Fitting a minibinder to a bacterial isomerase/decarboxylase

How does a small helical protein hold on to a surface that is partly greasy, partly charged and built largely from loops? This site offered prolines and other nonpolar side chains to cover, but also arginines and backbone groups, which are costly to bury without a polar partner. It belongs to a homoprotocatechuate catabolism bifunctional isomerase/decarboxylase from Burkholderiales, and the sequence may represent just one domain.

The target: MPLFPVYDEKPYRLSGVVYGALLNQPSALEQIGAAAHEPPHKAPPKGPVLYMKPRNTLVPDGQAVLIPESEEAMRVGASIGLVIGRAACRVAAGQALDYVSGLLLVADLIVPHDTFYRPSVRFVARDRSCLLGGKIATDLDPDALTIDVGVEGKLAQQVSMQGLVRPAARLLADVTDFMTLSVGDVLLMGARIDGPLVRRGQVFSLAADGMQTLEGTTQ

The starting minibinder, 66 residues long: SYLIEMARWLIEEVEDEDDNYYEVTLLFMRNLKRSARDAGYSREEIEEMRKIIQDFEEKYRRRRRR

Predicted complex (target, then binder):
């Protein structure tokens, strides 16, 4: 397990708990299309569906992510992490962002797969697959950001945080309706399902206006 | 309730025999249960969640012992 640095920004230490919102990018529903309505698929739950990036997945800024020996590549899920600064339970959407102390760029690496509508631990919980930004950005609107994803120095994808199924305040309100988020937790707003692939030895980057660029190396 | 719906949905996706997979899913469900009282869930709903977790634990133990 990599050691996590103390951040200069509140809450200074992350809890080691990271949740992500599944299918929060509207493009995922467009890409799944007609397949989402055919067997063996089930209608998704009416509320947010979460997955977890446990402690074994977390990589601090400056350390390499791991491409498992069993895999040729991992898919880079570029996302914005909402860093929780106050314990949040049943928060109203109009006040939800008051519970967020800042934002992180997060490279959420996932095993390439076809089943995007449900959380799957074997695809999301691989060792050293969740690279966390080195600086918590403050005074930014999480729903206004665009993430530029680079692979080997070339722009591979742009990920807009505008028009999400659940924008940040709504996501927080809906999640905290059934669970409490604690200080230092990170809630990922969600990545596109078509993120670029990265292979062992390649480098990648996530950049957004007002945020420290996150550069990743692979082993 | 949505807590119970979410828990059951997580279990339905459990097809992998990897021990890490079981442990992560169990951790996630325990996190959900722990926070549910603060989120205003009833004693009955919390007990139902406990039973779901217990049944999942027993299924995993049986697979480990075979």
């Amino acid at each position: 397990m990599p050691l996590f640095p103390v951040y200069d920004e509140k809450p200074y230490r992350l809890s080691g708990v990271v949740y992500g919102a599944l299918l929060n990018q509207p493009s995922a529903l467009e890409q799944i299309g007609a397949a989402a309505h055919e067997p063996p698929h089930k209608a998704p739950p009416k509320g947010p569906v979460l997955y977890m990036k446990p402690r074994n997945t977390l990589v601090p800024d400056g350390q390499a992510v791991l491409i498992p020996e069993s895999e040729e590549a991992m898919r880079v899920g570029a996302s914005i992490g909402l860093v929780i600064g106050r314990a949040a339970c049943r928060v109203a959407a109009g006040q939800a962002l008051d519970y967020v102390s800042g934002l992180l760029l997060v490279a959420d690496l996932i095993v390439p797969h076809d089943t995007f509508y449900r959380p799957s631990v074997r695809f999301v919980a691989r060792d050293r697959s969740c690279l966390l930004g080195g600086k918590i950005a403050t005074d930014l609107d999480p729903d206004a950001l665009t993430i530029d994803v680079g692979v080997e120095g070339k722009l591979a994808q742009q990920v807009s945080m505008q028009g999400l199924v659940r924008p940040a305040a709504r996501l927080l309100a809906d999640v905290t309706d059934f669970m409490t988020l604690s200080v230092g937790d990170v809630l990922l707003m969600g990545a596109r399902i078509d993120g670029p692939l990265v292979r062992r030895g390649q480098v990648f980057s996530l950049a957004a206006d007002g945020m420290q660029t996150l550069e990743g190396t692979t082993q | 309730s949505y807590l119970i719906e979410m828990a059951r949905w997580l279990i339905e996706e459990v097809e992998d025999e990897d021990d890490n997979y079981y442990e992560v899913t169990l951790l996630f469900m325990r996190n959900l249960k722990r926070s549910a009282r603060d989120a205003g869930y009833s004693r009955e709903e919390i007990e139902e969640m406990r039973k779901i977790i217990q049944d999942f634990e027993e299924k995993y133990r049986r697979r480990r012992r075979r």

All the structures and outcomes here came from prediction, and none from experiment.

At the start, the binder's first helix lay along the target's Pro45 to Leu50 and reached Pro119. Its second helix covered the target's Tyr19 and Met52 and ran on to Phe178 and Met179. Each trial made substitutions in the binder, starting from the running best, and was judged against that design.

Trial 1 made Asp16Asn, and predicted affinity decreased. Asp16, in the loop between the binder's helices, had only grazed the target's Arg122. The amide kept the shape but removed a negative charge, which may have mattered near an arginine. The variant could not be placed with confidence, so this remained an inference.

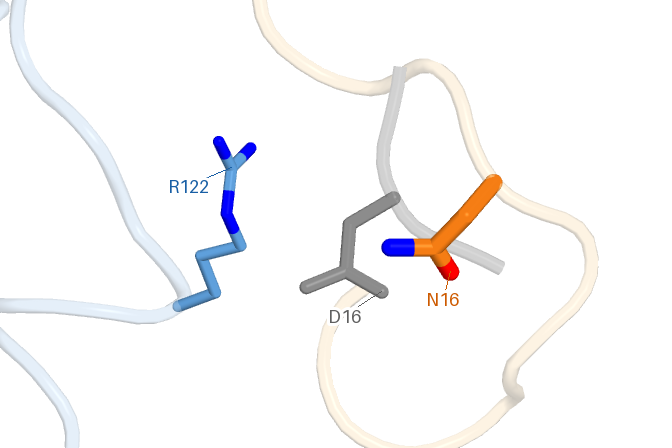
Asp16Asn beside the target's Arg122, with the old side chain gray, the new one orange and target residues blue, as in all the close-ups. Only one of the repeated predictions is pictured each time, with dashes for its possible hydrogen bonds; a bond that most other predictions lack is treated as absent in the text.

Trial 2 combined Leu10Ala + Phe28Trp, giving a poorer predicted binder. Leu10 had rested on the target's Pro119, and Phe28 against its Tyr19, Leu50, Tyr51 and Met52. No reliable pose emerged. Alanine may have left a gap, or tryptophan may have crowded its neighbors, and the two could not be separated.

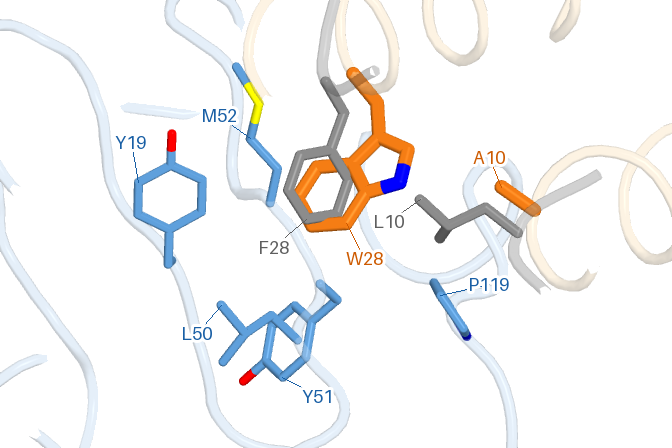
Leu10Ala + Phe28Trp with the target's Tyr19, Leu50, Tyr51, Met52 and Pro119.

Trial 3 made Leu32Ile, and the modelled interface deteriorated. Leu32, on the second helix, had leaned on the target's Met179. Isoleucine is just as greasy but branches nearer the backbone, which perhaps spoiled the fit, though the variant's position was too uncertain to tell.

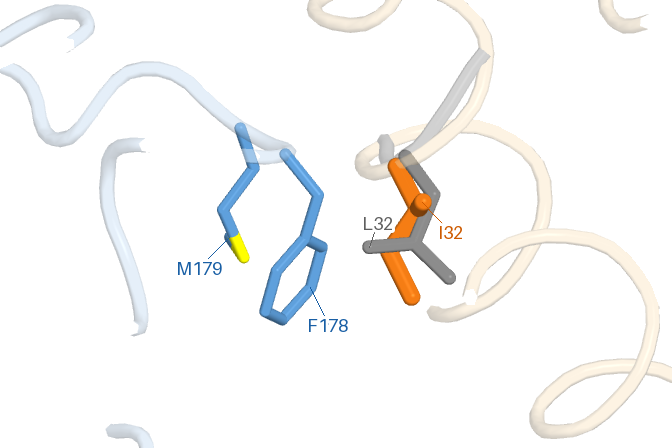
Leu32Ile near the target's Phe178 and Met179.

Trial 4 introduced Glu13Tyr, which was expected to be a weaker binder. Glu13, in the binder's loop, had formed a salt bridge with the target's Arg118. A bulky neutral ring could not reproduce that pairing, and no dependable pose showed anything replacing it.

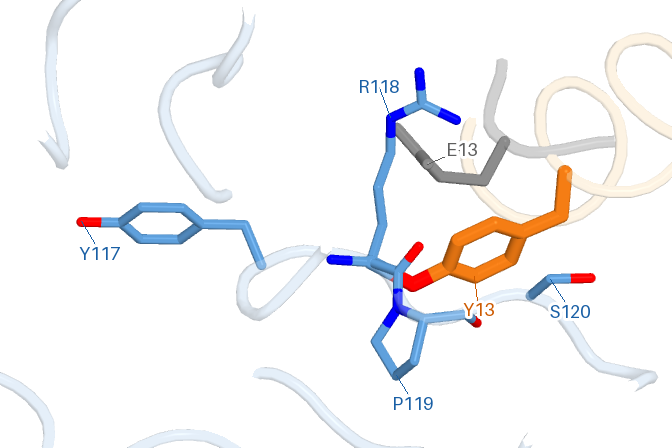
Glu13Tyr beside the target's Tyr117 to Ser120.

Trial 5 combined Tyr2Met + Trp9Tyr, and predicted affinity decreased. On the first helix, Tyr2 had hydrogen-bonded to the backbone of the target's Gly47 and Pro48, while Trp9 had spanned its Pro44, Pro45 and Tyr117 to Pro119. Losing the hydroxyl or shrinking the broad indole might have been responsible, but the placement was unresolved.

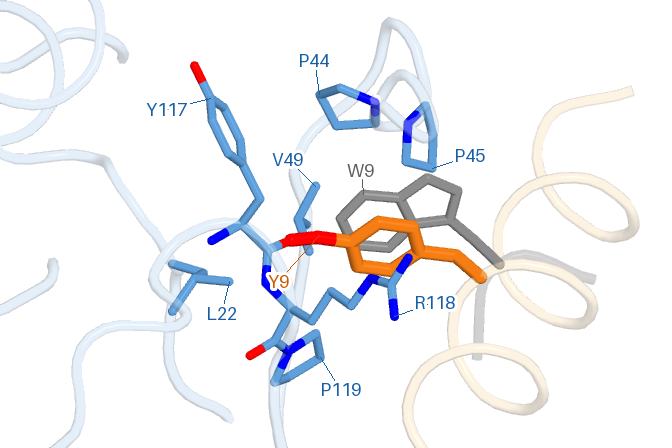
Trp9Tyr among target residues including Pro44, Pro45, Tyr117 and Pro119.

Trial 6 combined Leu3Met + Ala39Leu, and the modelled interface improved. Position 3 only brushed the target's Phe178, before and after. On the second helix, Leu39 kept alanine's backbone hydrogen bond to the target's Arg90 and its contact with Phe178, and added packing against Cys89, Arg90 and Met179, although the binder's Tyr41 lost touch with Phe178. Filling spare room with leucine was a plausible explanation, but neither substitution was tested alone. Both entered the running best.

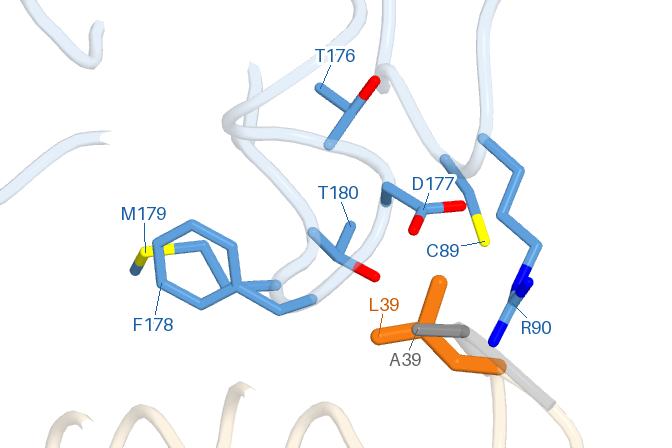
Ala39Leu with the target's Cys89, Arg90 and Thr176 to Thr180.

Trial 7 made Glu13Tyr in this new background, and predicted affinity decreased sharply. Here Glu13 had also touched the target's Pro119 and hydrogen-bonded to Ser120, besides pairing with Arg118. The tyrosine variant again lacked a trustworthy pose, suggesting that this spot suited a carboxylate better than a ring.

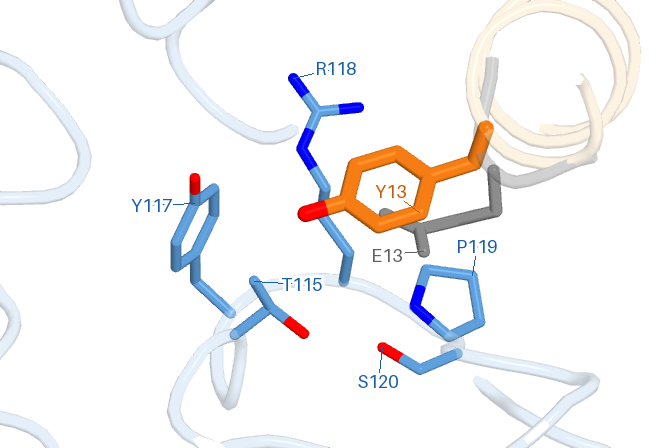
Glu13Tyr laid onto the earlier design's pose, near the target's Tyr117 to Ser120.

Trial 8 combined Tyr2Phe + Met6Val, producing a far poorer predicted binder. Phenylalanine lacked tyrosine's hydroxyl, and valine was shorter than the methionine that had reached the target's Val49 and Leu50. Both changes could have loosened the first helix, though no credible pose was available to check.

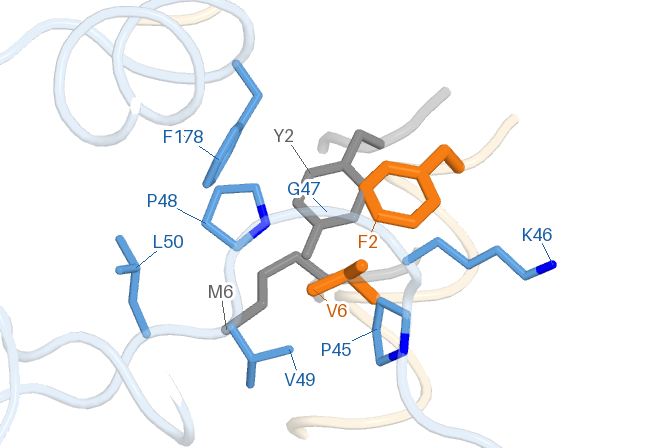
Tyr2Phe + Met6Val laid onto the earlier design's pose, by the target's Pro45 to Leu50 and Phe178.

Trial 9 combined Met3Val + Glu5Val, and the modelled interface deteriorated greatly. Met3 had scarcely met the target's Phe178, and Glu5 had rested on its Pro45. Such modest contacts did not explain the loss, and the variant had no clear placement. Valine is a poor helix former, so the binder's own structure may have suffered.

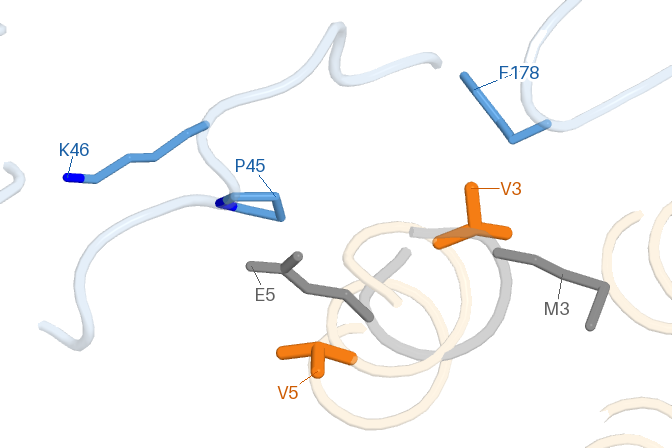
Met3Val + Glu5Val laid onto the earlier design's pose, with the target's Pro45, Lys46 and Phe178.

Trial 10 combined Glu13Arg + Val24Ile, which was expected to be a much weaker binder. The first substitution put a positive charge where an acid had paired with the target's Arg118. The second enlarged a side chain lying against the target's Pro54 and Val121. Repulsion or crowding could have contributed, and the pose was left in doubt.

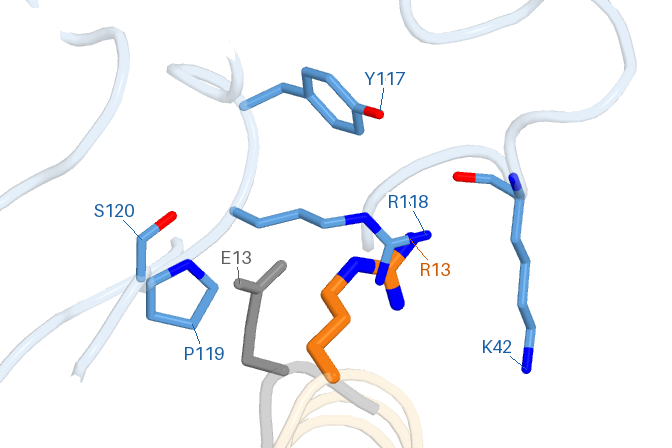
Glu13Arg laid onto the earlier design's pose, near the target's Lys42 and Tyr117 to Ser120.

Trial 11 combined Tyr2Leu + Leu27Ile, with a large decrease in predicted affinity. Leucine could not make Tyr2's side-chain hydrogen bonds, and isoleucine reshaped a residue that had covered the target's Met52. Without a reliable pose, their shares of the loss were unknown.

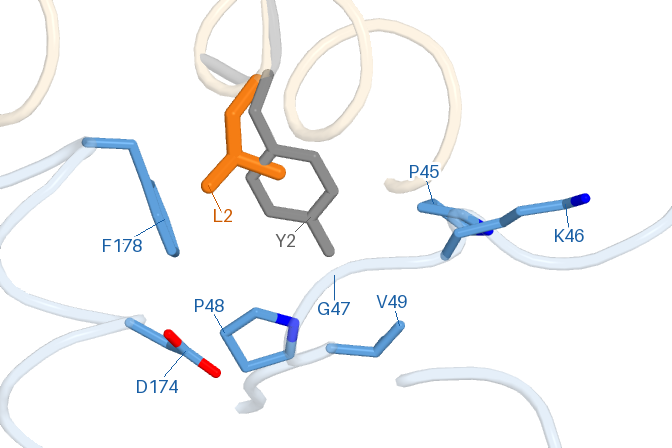
Tyr2Leu laid onto the earlier design's pose, with the target's Pro45 to Val49, Asp174 and Phe178.

Trial 12 combined Tyr21Arg + Phe28Leu, and the result was a far poorer predicted binder. Tyr21 had lain against the target's Val121 and Arg122 and hydrogen-bonded to Arg126, an unpromising neighborhood for another positive charge. Leucine, meanwhile, offered less surface than Phe28 to the target's Tyr19 and Leu50 to Met52. No convincing pose distinguished these explanations.

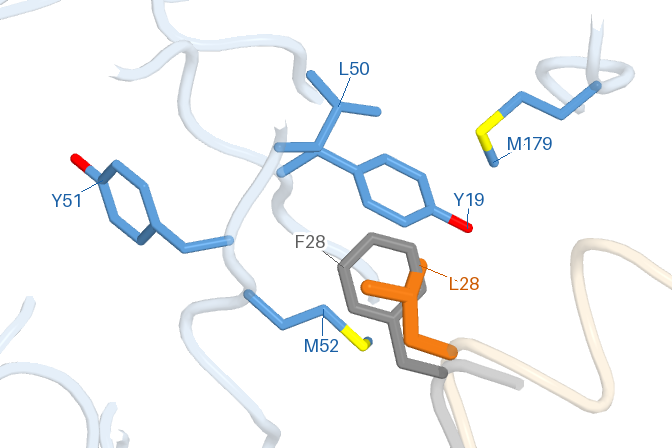
Phe28Leu with the target's Tyr19, Leu50, Tyr51, Met52 and Met179.

Trial 13 made Tyr2Leu alone, and the modelled interface deteriorated severely. Tyr2 had packed against the target's Pro45, Gly47, Pro48 and Phe178 while bonding to the backbone there. The variant could not be positioned reliably, which suggested that a nonpolar side chain alone did not replace that combination in this background.

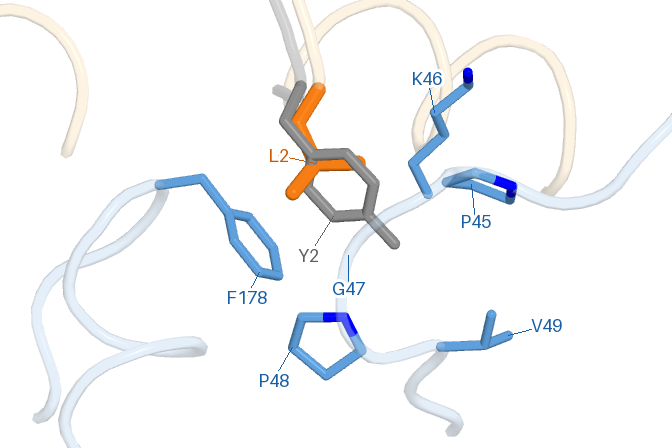
Tyr2Leu beside the target's Pro45 to Val49 and Phe178.

Trial 14 made Glu13Asp, and predicted affinity increased. The shorter acid gave up the salt bridge to the target's Arg118, stayed against Pro119, and hydrogen-bonded to the backbone of Ser120 and Val121. That particular bridge was therefore dispensable. Aspartate probably held its carboxylate at a good distance for backbone NH groups, something neither tyrosine nor arginine could offer. Asp13 joined the running best.

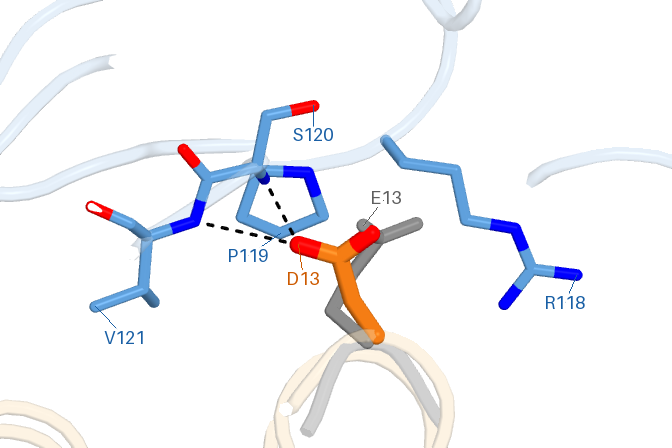
Glu13Asp with the target's Arg118, Pro119, Ser120 and Val121.

Trial 15 made Tyr2Met, which was expected to be a much weaker binder. Methionine still touched the target's Pro45, Gly47 and Phe178, but the Pro48 contact and the backbone hydrogen bonds disappeared. The binder's Trp9 also left the target's Lys42. The first helix seemed to have lost a polar anchor with nothing to compensate.

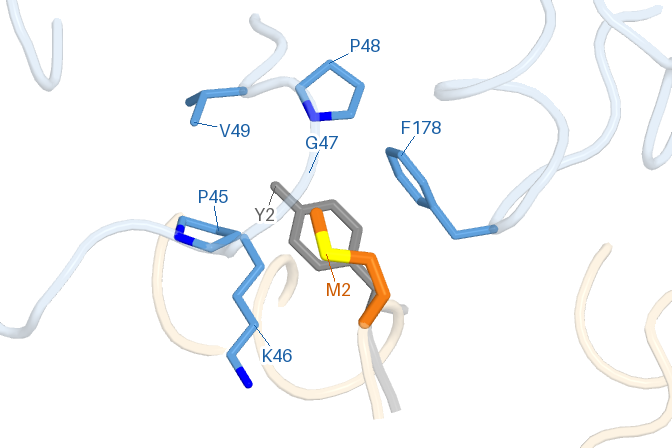
Tyr2Met beside the target's Pro45 to Val49 and Phe178.

Trial 16 made Glu5Met, and predicted affinity decreased steeply. Glu5 had rested on the target's Pro45, whereas methionine found no lasting partner. The binder's Trp9 lost the target's Lys42, Pro44 and Arg118 and gained Val49, while the binder's Glu17 picked up a salt bridge to Arg122. Glutamate may have helped seat the helix in a way that neither nonpolar replacement did.

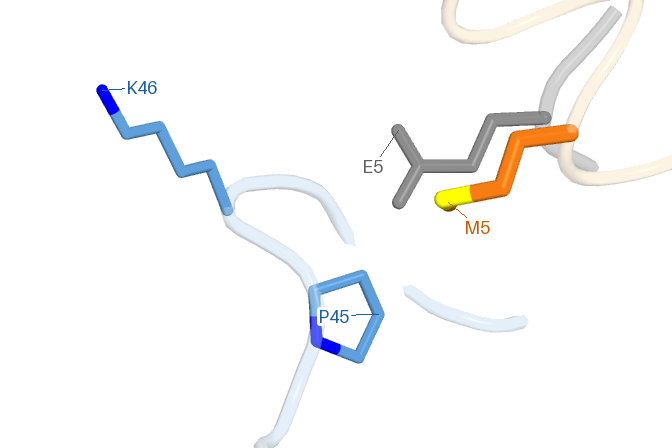
Glu5Met near the target's Pro45 and Lys46.

Trial 17 combined Tyr2Met + Met6Gln, giving a better predicted binder. Met2 lay against the target's Lys46, Gly47 and Phe178. Gln6 gave up methionine's contact with Val49 but stayed on Leu50 and hydrogen-bonded to its backbone. The binder's Trp9 exchanged the target's Lys42 and Pro44 for Val49, and the binder's Glu12 switched its salt bridge from Lys42 to Arg122. Since Tyr2Met alone had been so costly, Gln6 made the difference in this background, probably by supplying a new backbone anchor. Whether it would help alongside Tyr2 was untested. Both substitutions were kept.

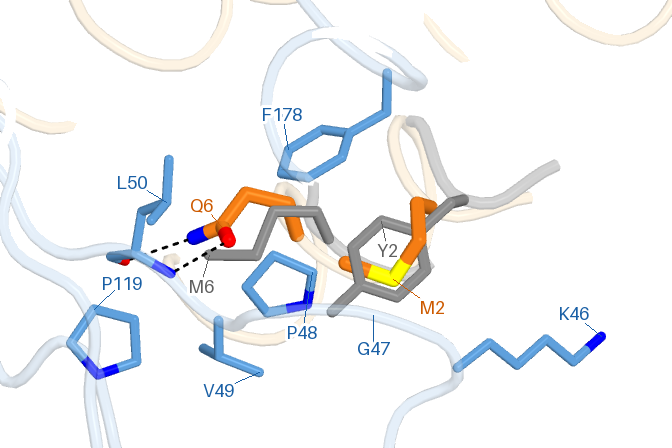
Tyr2Met + Met6Gln with the target's Lys46 to Leu50, Pro119 and Phe178.

The best design overall thus carried Tyr2Met + Leu3Met + Met6Gln + Glu13Asp + Ala39Leu. It was a far better predicted binder than the starting design, with a confidently modelled interface.

Its sequence: SMMIEQARWLIEDVEDEDDNYYEVTLLFMRNLKRSARDLGYSREEIEEMRKIIQDFEEKYRRRRRR

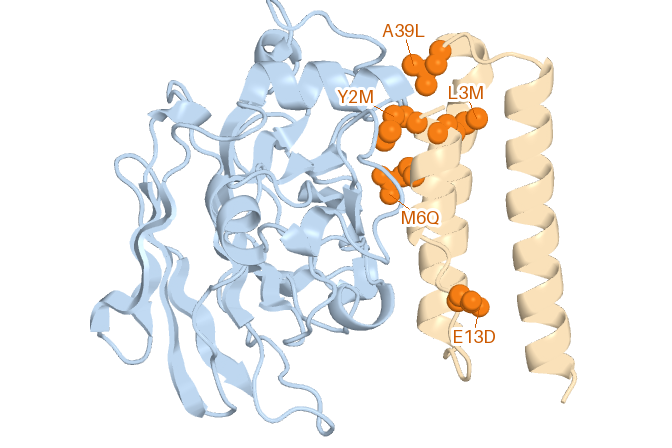
The final complex, with the target pale blue, the binder pale orange and side chains that differ from the start as orange spheres.

So what did this target want? The predictions favored nonpolar packing from both binder helices. Trp9 and Leu10 covered the target's Pro119 region, and Tyr21 and Val24 met its Val121. Phe28 sat against the target's Tyr19 and Leu50 to Met52, with Leu27 alongside, while Leu32 and Leu39 covered its Phe178 and Met179. Several of these were changed only in pairs, so their individual importance stayed uncertain.

The predictions also favored polar groups that met the target's backbone, supplied on the first helix by either Tyr2 or Gln6. Acids suited binder positions 5, 13 and 16. In the final model Glu5 bonded to the backbone of the target's Lys46, although the Asp13 contacts seen earlier were no longer evident. The binder's Glu12 paired with the target's Arg122, and its Asn31 and Ser35 bonded to the target's Tyr19 and Thr180.

The predictions disfavored neutralizing those acids, and variants that added arginine near the target's own arginines or put valine or isoleucine into the helices also fared poorly. Above all, they argued against removing the first helix's backbone anchor without providing another.